A histidine on a short helix of the target sits amid the site considered here, with a tyrosine beside it and arginines, lysines and a leucine nearby. The target is the peptidase C3 domain of the RNA1 polyprotein from Grapevine chrome mosaic virus.

Target sequence: SYARSQAGNGLLPASRLCVAIYGPRGVFISGMQYKNKCVMMTRHQAQSLNEGDELSVVFASTGESMMIRFHAYHIRENVGSEVVCWLAPSLPQLPCDLKGLFLEDAEVELPSNFKSMGYVLRQDSNAFHYDTLDTYAAVDKTPLVLKGVNGDDLYIHEIPEKIVFHYESRNNDCGMLLTCQLSGKMKVVGMLVAGKDKTSWACILPNPHL

The starting design is a 67-residue minibinder: MTKEEKFERYKERGEELLKDASPKKKELFDESLNDLAEFLEDEEFAEWAVELAEEWIKKLEKKLKKR

Predicted starting complex, target first:
């Protein structure tokens, strides 16, 4: 697989779920709009935000931007996932035409191997800038173990099932959305959360424990 | 106890725990809880709002006990 840079023109429906978050200290997060008044992002990126930070948030779905004060306690962690939900009443409703992009209970079963297109926003002074990735991915039911620091505490986070693909990811690739064709429909099924060497891992979306 | 009643109890508990905190810290707490309260009317997210309030209070209690 390989990545190819692509400016925002010609967006696929899944890329319209992307949310760019700009914060103090040069923070940039590529997140995903999820249902109403909710944005998904990686836990480790959310940890770069501080209580009271003023965030500039831009939605690919509408092209609108807004300023929102961040409260750390609006982050809902999800069991068995490195992807978190940010809830805030200022966040907009998801446009109805995008609601069909998510897996529902009847469509939960991913094939064990699938072709995927990945989408991630890049920080760009001129416009929305998407990097895209054309790859093959697999569902791997062995645990992914992530180690990290939360304040003064060390933690071990175990993800029981994940998507794996061959890609040498960088720190700014986190938040990349992965897609899958299911019954002729494009669905967003994963978010890149970690990588090592030429292997990358994504959490399955939506988290079945939601 | 209803979700609204649970949420109000956590809000009151947080106000007590922060009674000696700076005005800025109190302001951020109040804003955060008032924002979450808007989700209590949303069937899809009301339980999440209560869980988040509970988590916040538990973390606040733990932090204050360690001093």
């Amino acid at each position: 697989s390989y990545a190819r840079s692509q400016a925002g023109n010609g967006l696929l429906p899944a890329s319209r779920l992307c949310v760019a978050i700009y914060g103090p200290r040069g923070v940039f997060i590529s997140g995903m709009q999820y249902k109403n008044k909710c944005v998904m992002m990686t836990r480790h990126q959310a940890q770069s935000l501080n209580e009271g930070d003023e965030l500039s948030v831009v939605f690919a779905s509408t092209g609108e931007s807004m300023m929102i004060r961040f409260h750390a306690y609006h982050i809902r962690e999800n069991v068995g996932s490195e992807v978190v939900c940010w809830l805030a009443p200022s966040l907009p409703q998801l446009p109805c035409d995008l609601k069909g992009l998510f897996l529902e209970d009847a469509e939960v079963e991913l094939p064990s191997n699938f072709k995927s297109m990945g989408y991630v926003l890049r920080q760009d002074s001129n416009a929305f800038h998407y990097d895209t990735l054309d790859t093959y991915a697999a569902v791997d039911k062995t645990p992914l173990v992530l180690k990290g620091v939360n304040g003064d505490d060390l933690y071990i986070h175990e993800i029981p099932e994940k998507i794996v693909f061959h890609y040498e990811s960088r720190n700014n690739d986190c938040g990349m959305l992965l897609t899958c064709q299911l019954s002729g429909k494009m669905k967003v099924v994963g978010m890149l959360v970690a990588g090592k060497d030429k292997t990358s891992w994504a959490c399955i979306l939506p988290n079945p424990h939601l | 106890m209803t979700k609204e009643e649970k949420f109000e109890r956590y809000k009151e508990r947080g106000e007590e725990l922060l009674k000696d905190a700076s005005p800025k810290k109190k302001e951020l707490f109040d804003e955060s809880l008032n924002d979450l309260a808007e989700f209590l009317e949303d069937e899809e997210f009301a339980e999440w709002a209560v869980e988040l309030a509970e988590e916040w209070i538990k973390k606040l209690e733990k932090k204050l006990k360690k001093r």

The binder meets the target through its second and third helices and the loop between them. Structures and outcomes alike are computed, not measured, with each change judged by its modelled interface. Every step alters the best binder so far, called the incumbent.

Step 1. How would changing Trp48 to Gln affect the binder's engagement with the target?

Prediction: It weakens engagement greatly. Trp48, in the third helix, lies against the target's Arg76, Cys85, Leu87 and Leu210. With glutamine, the binder cannot be placed reliably, probably because a small polar amide cannot cover this largely nonpolar patch. The starting design stays.

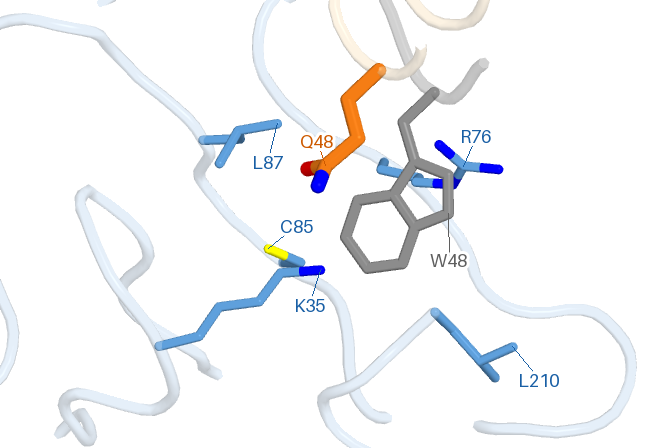
Trp48 to Gln near target Arg76, Cys85, Leu87 and Leu210, with the old side chain gray, the new one orange and target residues blue. Dashes in these pictures mark polar contacts in a single prediction; the text follows the consensus of the predictions, so the two can differ.

Step 2. If Ser32 were changed to Ile and Glu51 to Phe, would binding suffer?

Prediction: Yes, badly, and the docking becomes uncertain. Ser32, in the second helix, touches the target's His71 and hydrogen-bonds to His74, while Glu51, in the third, forms a salt bridge with target Arg76. Nonpolar side chains cannot supply these polar interactions, though either change could be responsible. Both are dropped.

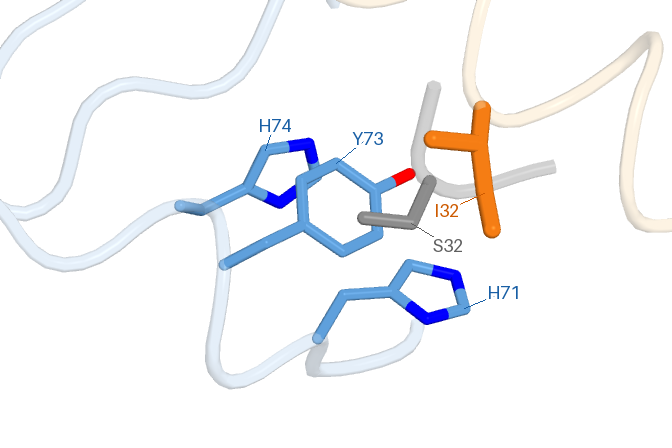
Ser32 to Ile, with target His71, Tyr73 and His74.

Step 3. Would Trp48 to Phe with Trp56 to Ile be a gain or a loss for binding?

Prediction: A large loss, with no dependable model of the complex. Phenylalanine keeps an aromatic ring for the target's Arg76 and Leu87 but offers less surface. Isoleucine replaces a ring farther along the third helix that rests on target Tyr73. This step cannot separate the two effects, and neither change is kept.

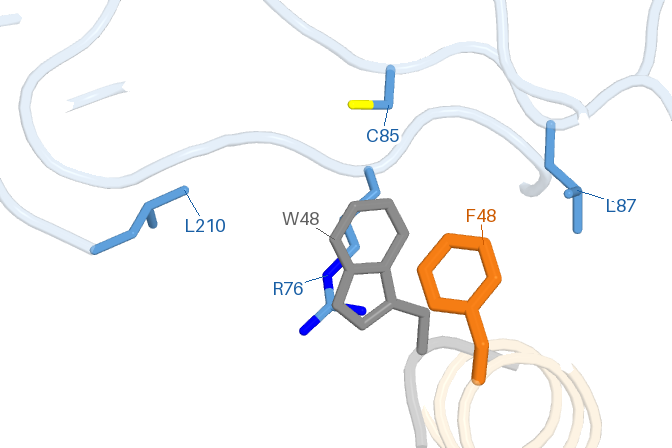
Trp48 to Phe, with target Arg76, Cys85, Leu87 and Leu210.

Step 4. Is Lys24 to Ser with Glu44 to Pro likely to strengthen binding?

Prediction: No, it probably weakens it severely. Lys24, in the second helix, has no consistent partner, whereas Glu44, in the loop, forms a salt bridge with target Lys35. Proline removes that charge and restricts the backbone, making it the likelier reason that the binder finds no clear position. The incumbent stands.

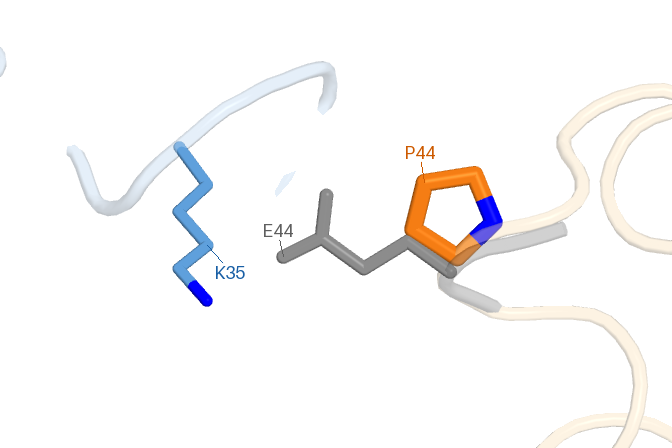
Glu44 to Pro beside target Lys35, with the variant laid onto the earlier design's pose.

Step 5. Would you expect Asp35 to Asn to help this binder engage the target?

Prediction: Yes, it should help. Asp35, in the second helix, touches the target's His74 and Pro89, and asparagine keeps only the proline contact. Elsewhere, binder Asp42 gains a salt bridge with target Lys37, while binder Phe39 loses touch with Pro89. A neutral amide may be easier to bury here than a charged carboxylate. The Asn35 design becomes the incumbent.

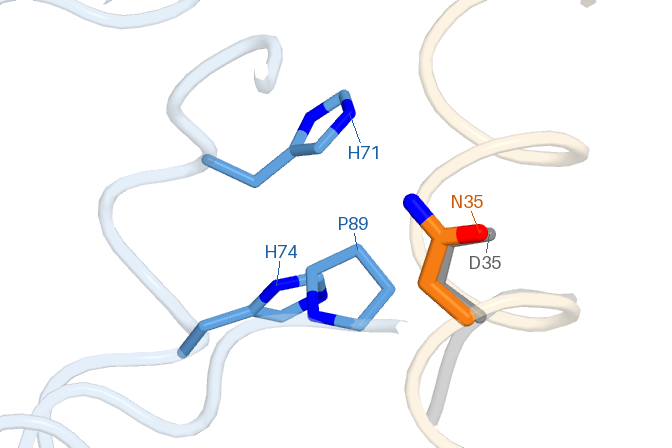
Asp35 to Asn, with target His71, His74 and Pro89.

Step 6. How would Phe39 to Thr change the binder's engagement?

Prediction: It weakens engagement sharply. Phe39, in the second helix, leans on the target's Lys37 and Leu87. Threonine is probably too short and polar to fill the ring's place, and the variant has no reliable docking. Phe39 stays.

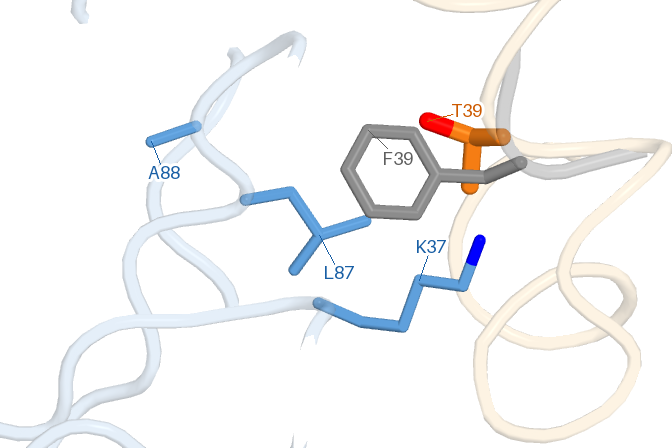
Phe39 to Thr near target Lys37, Leu87 and Ala88, overlaid on the earlier pose.

Step 7. If Phe45 were changed to Lys and Trp56 to Gly, would binding suffer?

Prediction: No, binding would actually improve. In the incumbent's loop, Phe45 touches target Lys37; lysine instead hydrogen-bonds to the backbone of target Asn36. Gly56 trades the tryptophan's ring contact with target Tyr73 for a backbone hydrogen bond, and binder Phe29 and Leu33 now meet that tyrosine too. Binder Phe39 regains target Pro89, while Asp42 loses target Lys37 and Trp48 loses target Cys85.

Removing the bulky ring may let Tyr73 settle closer against the binder, but neither change can be credited alone. Both join Asn35 in the new incumbent.

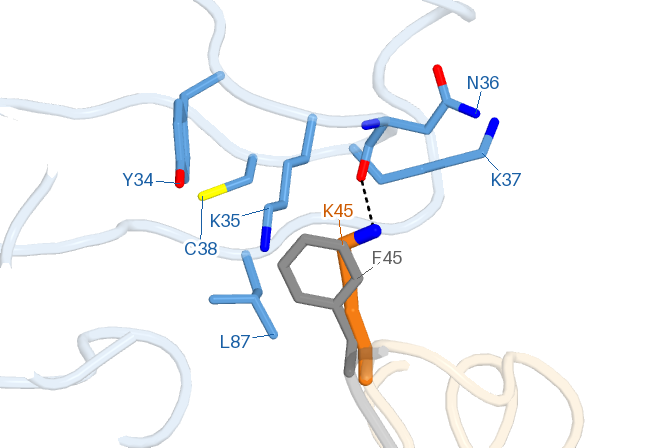
Phe45 to Lys, with target Lys35, Asn36, Lys37, Cys38 and Leu87.

Step 8. Would Glu38 to Arg be a gain or a loss for binding?

Prediction: A heavy loss, leaving the binder's placement in doubt. Glu38, in the second helix, rests against target Pro89, a contact that hardly explains so large an effect. Reversing a charge near a site rich in lysine and arginine may contribute. Glu38 is retained.

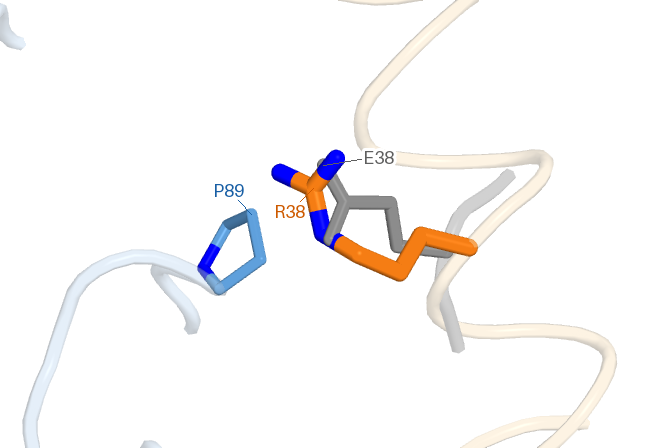
Glu38 to Arg beside target Pro89, overlaid on the earlier pose.

Step 9. Is Leu52 to Asp likely to strengthen binding?

Prediction: No, it probably weakens it a great deal. Leu52, in the third helix, nestles against the target's His74 and Arg76. Aspartate might seem a partner for the arginine, yet no convincing complex emerges. It presumably gives up close nonpolar contact and puts a charge where water is scarce. The change is discarded.

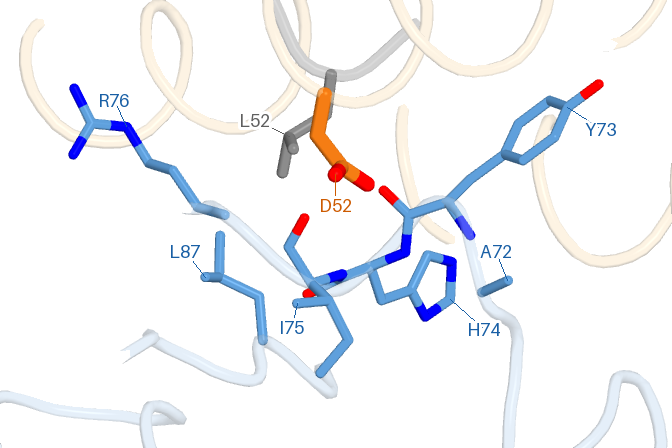
Leu52 to Asp near target His74, Ile75 and Arg76, overlaid on the earlier pose.

Step 10. Would you expect Trp48 to Phe with Lys66 to Arg to help engagement?

Prediction: No, it should hinder engagement severely, and the docking is unresolved. Trp48 now covers the target's Arg76 and Leu87, while Lys66, late in the third helix, makes no lasting contact. Phe48 has fared poorly alongside different changes, which suggests that the larger ring matters, although it is not tested alone. The incumbent remains.

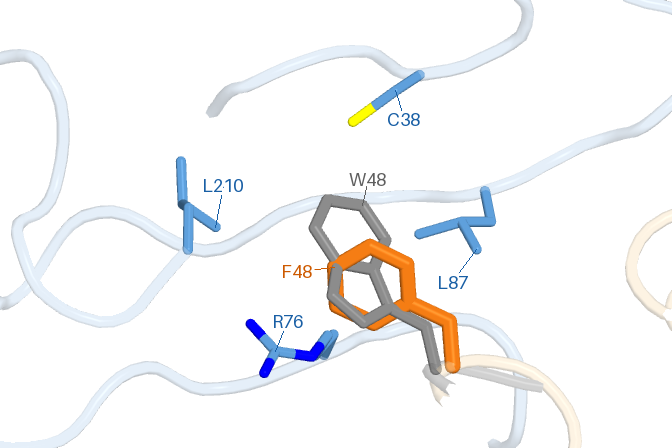
Trp48 to Phe near target Cys38, Arg76, Leu87 and Leu210, overlaid on the earlier pose.

Step 11. How would Glu31 to Lys change the binder's engagement?

Prediction: It weakens engagement drastically. From the second helix, Glu31 forms a salt bridge with target Arg69 and both touches and hydrogen-bonds to target His71. Lysine likely turns attraction to the arginine into repulsion, and no trustworthy arrangement results. Glu31 stays.

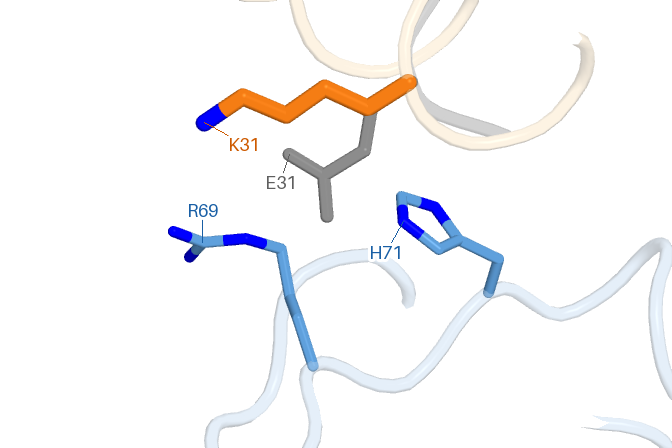
Glu31 to Lys near target Arg69 and His71, overlaid on the earlier pose.

Step 12. If Ser32 were changed to Gln and Lys45 to Glu, would binding suffer?

Prediction: Yes, greatly, with no settled position for the binder. Glutamine is polar but may be too long to reproduce serine's hydrogen bonding with target His74. Glutamate cannot donate the hydrogen bond that Lys45 gives to the backbone of target Asn36. Either could account for the loss, and neither is carried forward.

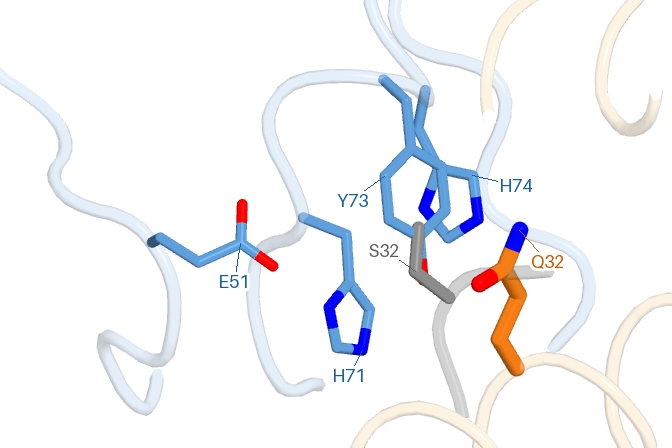
Ser32 to Gln, with target Glu51, His71, Tyr73 and His74.

Step 13. Would Asn35 to Ser with Phe39 to Met be a gain or a loss for binding?

Prediction: A large loss. Serine still touches target Pro89, and methionine keeps the ring's contacts with target Leu87, Ala88 and Pro89 but misses Lys37. Binder Glu31 also loses its hydrogen bond to target His71, and Glu44 no longer lies snugly against target Lys35. A flexible chain may brace the interface less well than a ring, though serine could share the blame. Both changes are set aside.

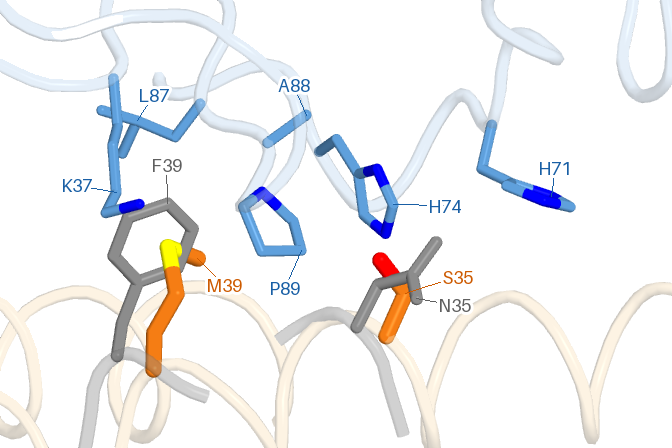
Phe39 to Met and Asn35 to Ser, with target Lys37, His74, Leu87, Ala88 and Pro89.

Step 14. Is Leu52 to Phe likely to strengthen binding?

Prediction: No, it probably makes it far weaker. The binder docks differently, with residue 52 leaving the target's His74 and Arg76 for Val164 and Trp201. The ring may be too bulky for the original spot. Taken with aspartate's result, this suggests that both size and nonpolar character count. Leu52 is kept.

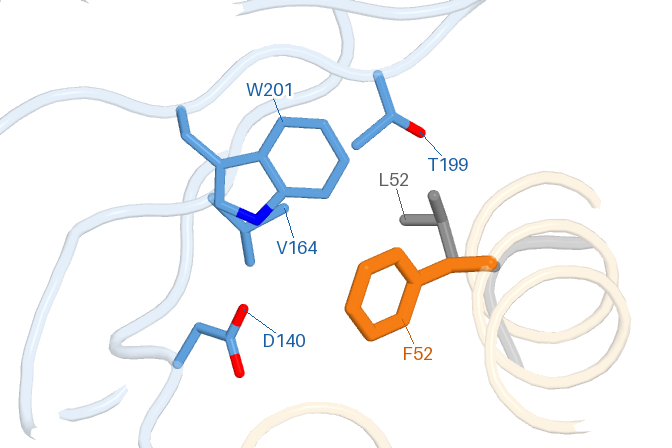
Leu52 to Phe near target Val164 and Trp201, with the old binder laid onto the new pose.

Step 15. Would you expect Glu31 to Asp with Ser32 to Glu to help engagement?

Prediction: No, it should hinder engagement greatly, and the complex becomes ill defined. Aspartate keeps the charge but may fall short of the target's Arg69 and His71. Glutamate brings bulk and charge to serine's place beside target His74. The contributions cannot be separated, and the incumbent holds.

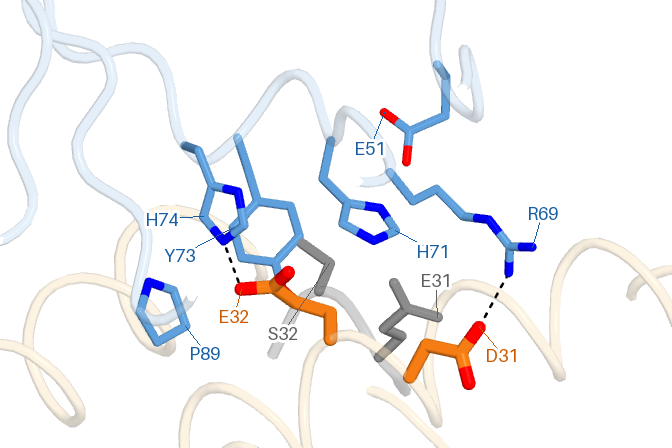
Ser32 to Glu and Glu31 to Asp, with target Arg69, His71, Tyr73 and His74.

Step 16. How would Leu28 to Met change the binder's engagement?

Prediction: It weakens engagement by a wide margin. Leu28, in the second helix, only grazes the target's Glu51, Gly52, Arg69 and His71. Methionine makes firmer contact with all but the glycine, and binder Lys24 no longer sits near the like-charged Arg69. However, binder Asn35 loses target Pro89 and Phe39 loses target Ala88. Tightening one end may loosen the other, though the contacts do not fully explain the drop. Leu28 stays.

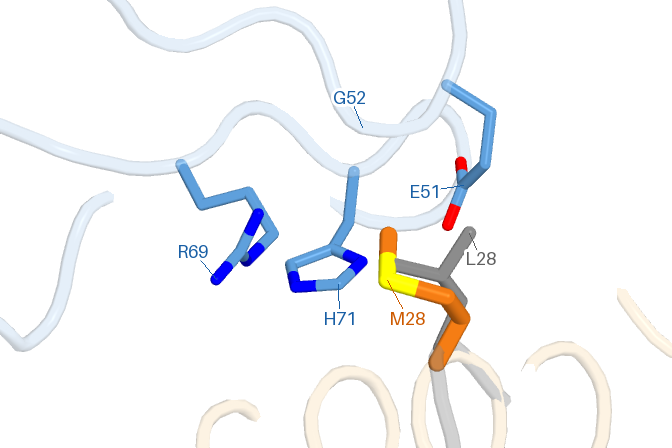
Leu28 to Met, with target Glu51, Gly52, Arg69 and His71.

Step 17. If Gly56 were changed to Val, would binding suffer?

Prediction: Yes, severely, and the binder loses its well-defined placement. The Gly56 backbone hydrogen-bonds to target Tyr73, and valine, branched right beside the backbone, may block that approach. Tryptophan is accommodated in the starting design, so shape probably matters as well as size. Glycine is retained.

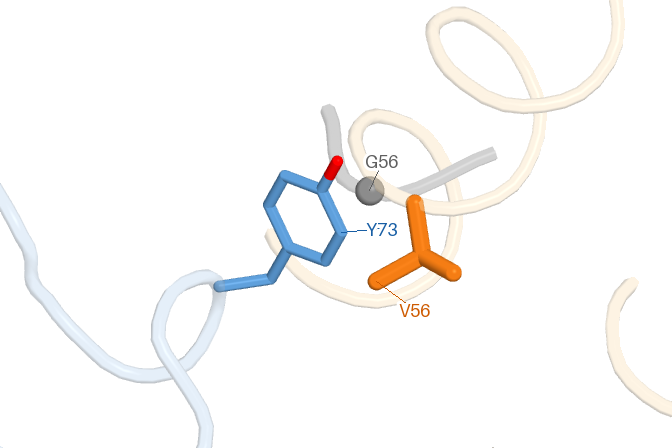
Gly56 to Val beside target Tyr73.

Step 18. Would Leu28 to Phe be a gain or a loss for binding?

Prediction: A large loss. The binder shifts, and leucine's light contacts around target Arg69 give way to a ring with no consistent partner. Binder Lys24 moves away from Arg69, and Glu44 loses its close fit against target Lys35. As with methionine, a longer side chain may disturb how the helix sits. The incumbent is unchanged.

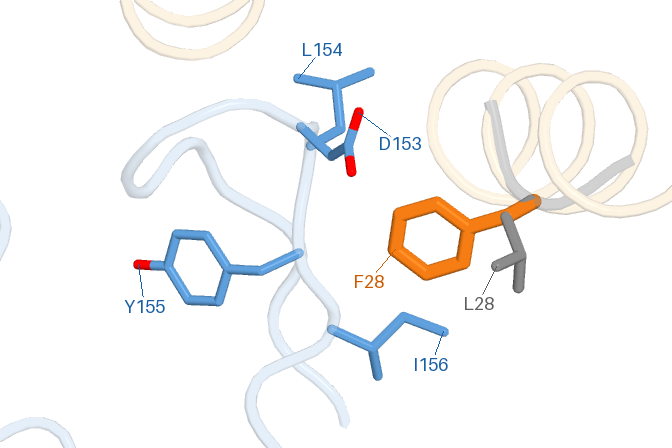
Leu28 to Phe near target Asp153, Leu154, Tyr155 and Ile156, with the old binder laid onto the new pose.

The best design overall comes from step 7 and carries Asp35 to Asn, Phe45 to Lys and Trp56 to Gly. It is predicted to engage far better than the start, through a confidently modelled interface.

Final sequence: MTKEEKFERYKERGEELLKDASPKKKELFDESLNNLAEFLEDEEKAEWAVELAEEGIKKLEKKLKKR

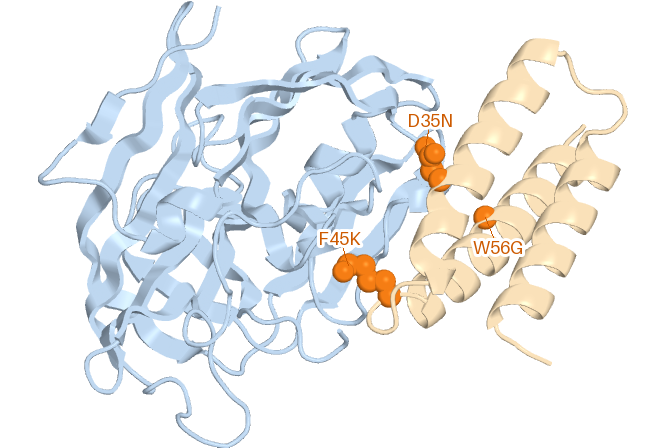
The final complex, with the target pale blue, the binder pale orange and the side chains that differ from the start as orange spheres.

For this target, the predictions favor a closely fitted nonpolar core: a large aromatic Trp48 on target Arg76 and Leu87, the Phe39 ring between target Lys37 and Leu87 to Pro89, and a medium aliphatic Leu52 against target His74 and Arg76. Around it they favor acidic side chains facing basic ones, most clearly binder Glu31 with target Arg69, and more tentatively Glu44 with Lys35 and Glu51 with Arg76. Neutral Asn35 is preferred to aspartate beside target Pro89. Paired changes also point to a small hydrogen-bonding Ser32 at target His74, a donor such as Lys45 for target Asn36, and Gly56 leaving room for target Tyr73.

In the binder, the predictions argue against shrinking the rings at 39 and 48, placing positive charge at 31 or 38, putting an acid or a ring at 52, lengthening 28 and probably 32, or adding a branch next to the backbone at 56.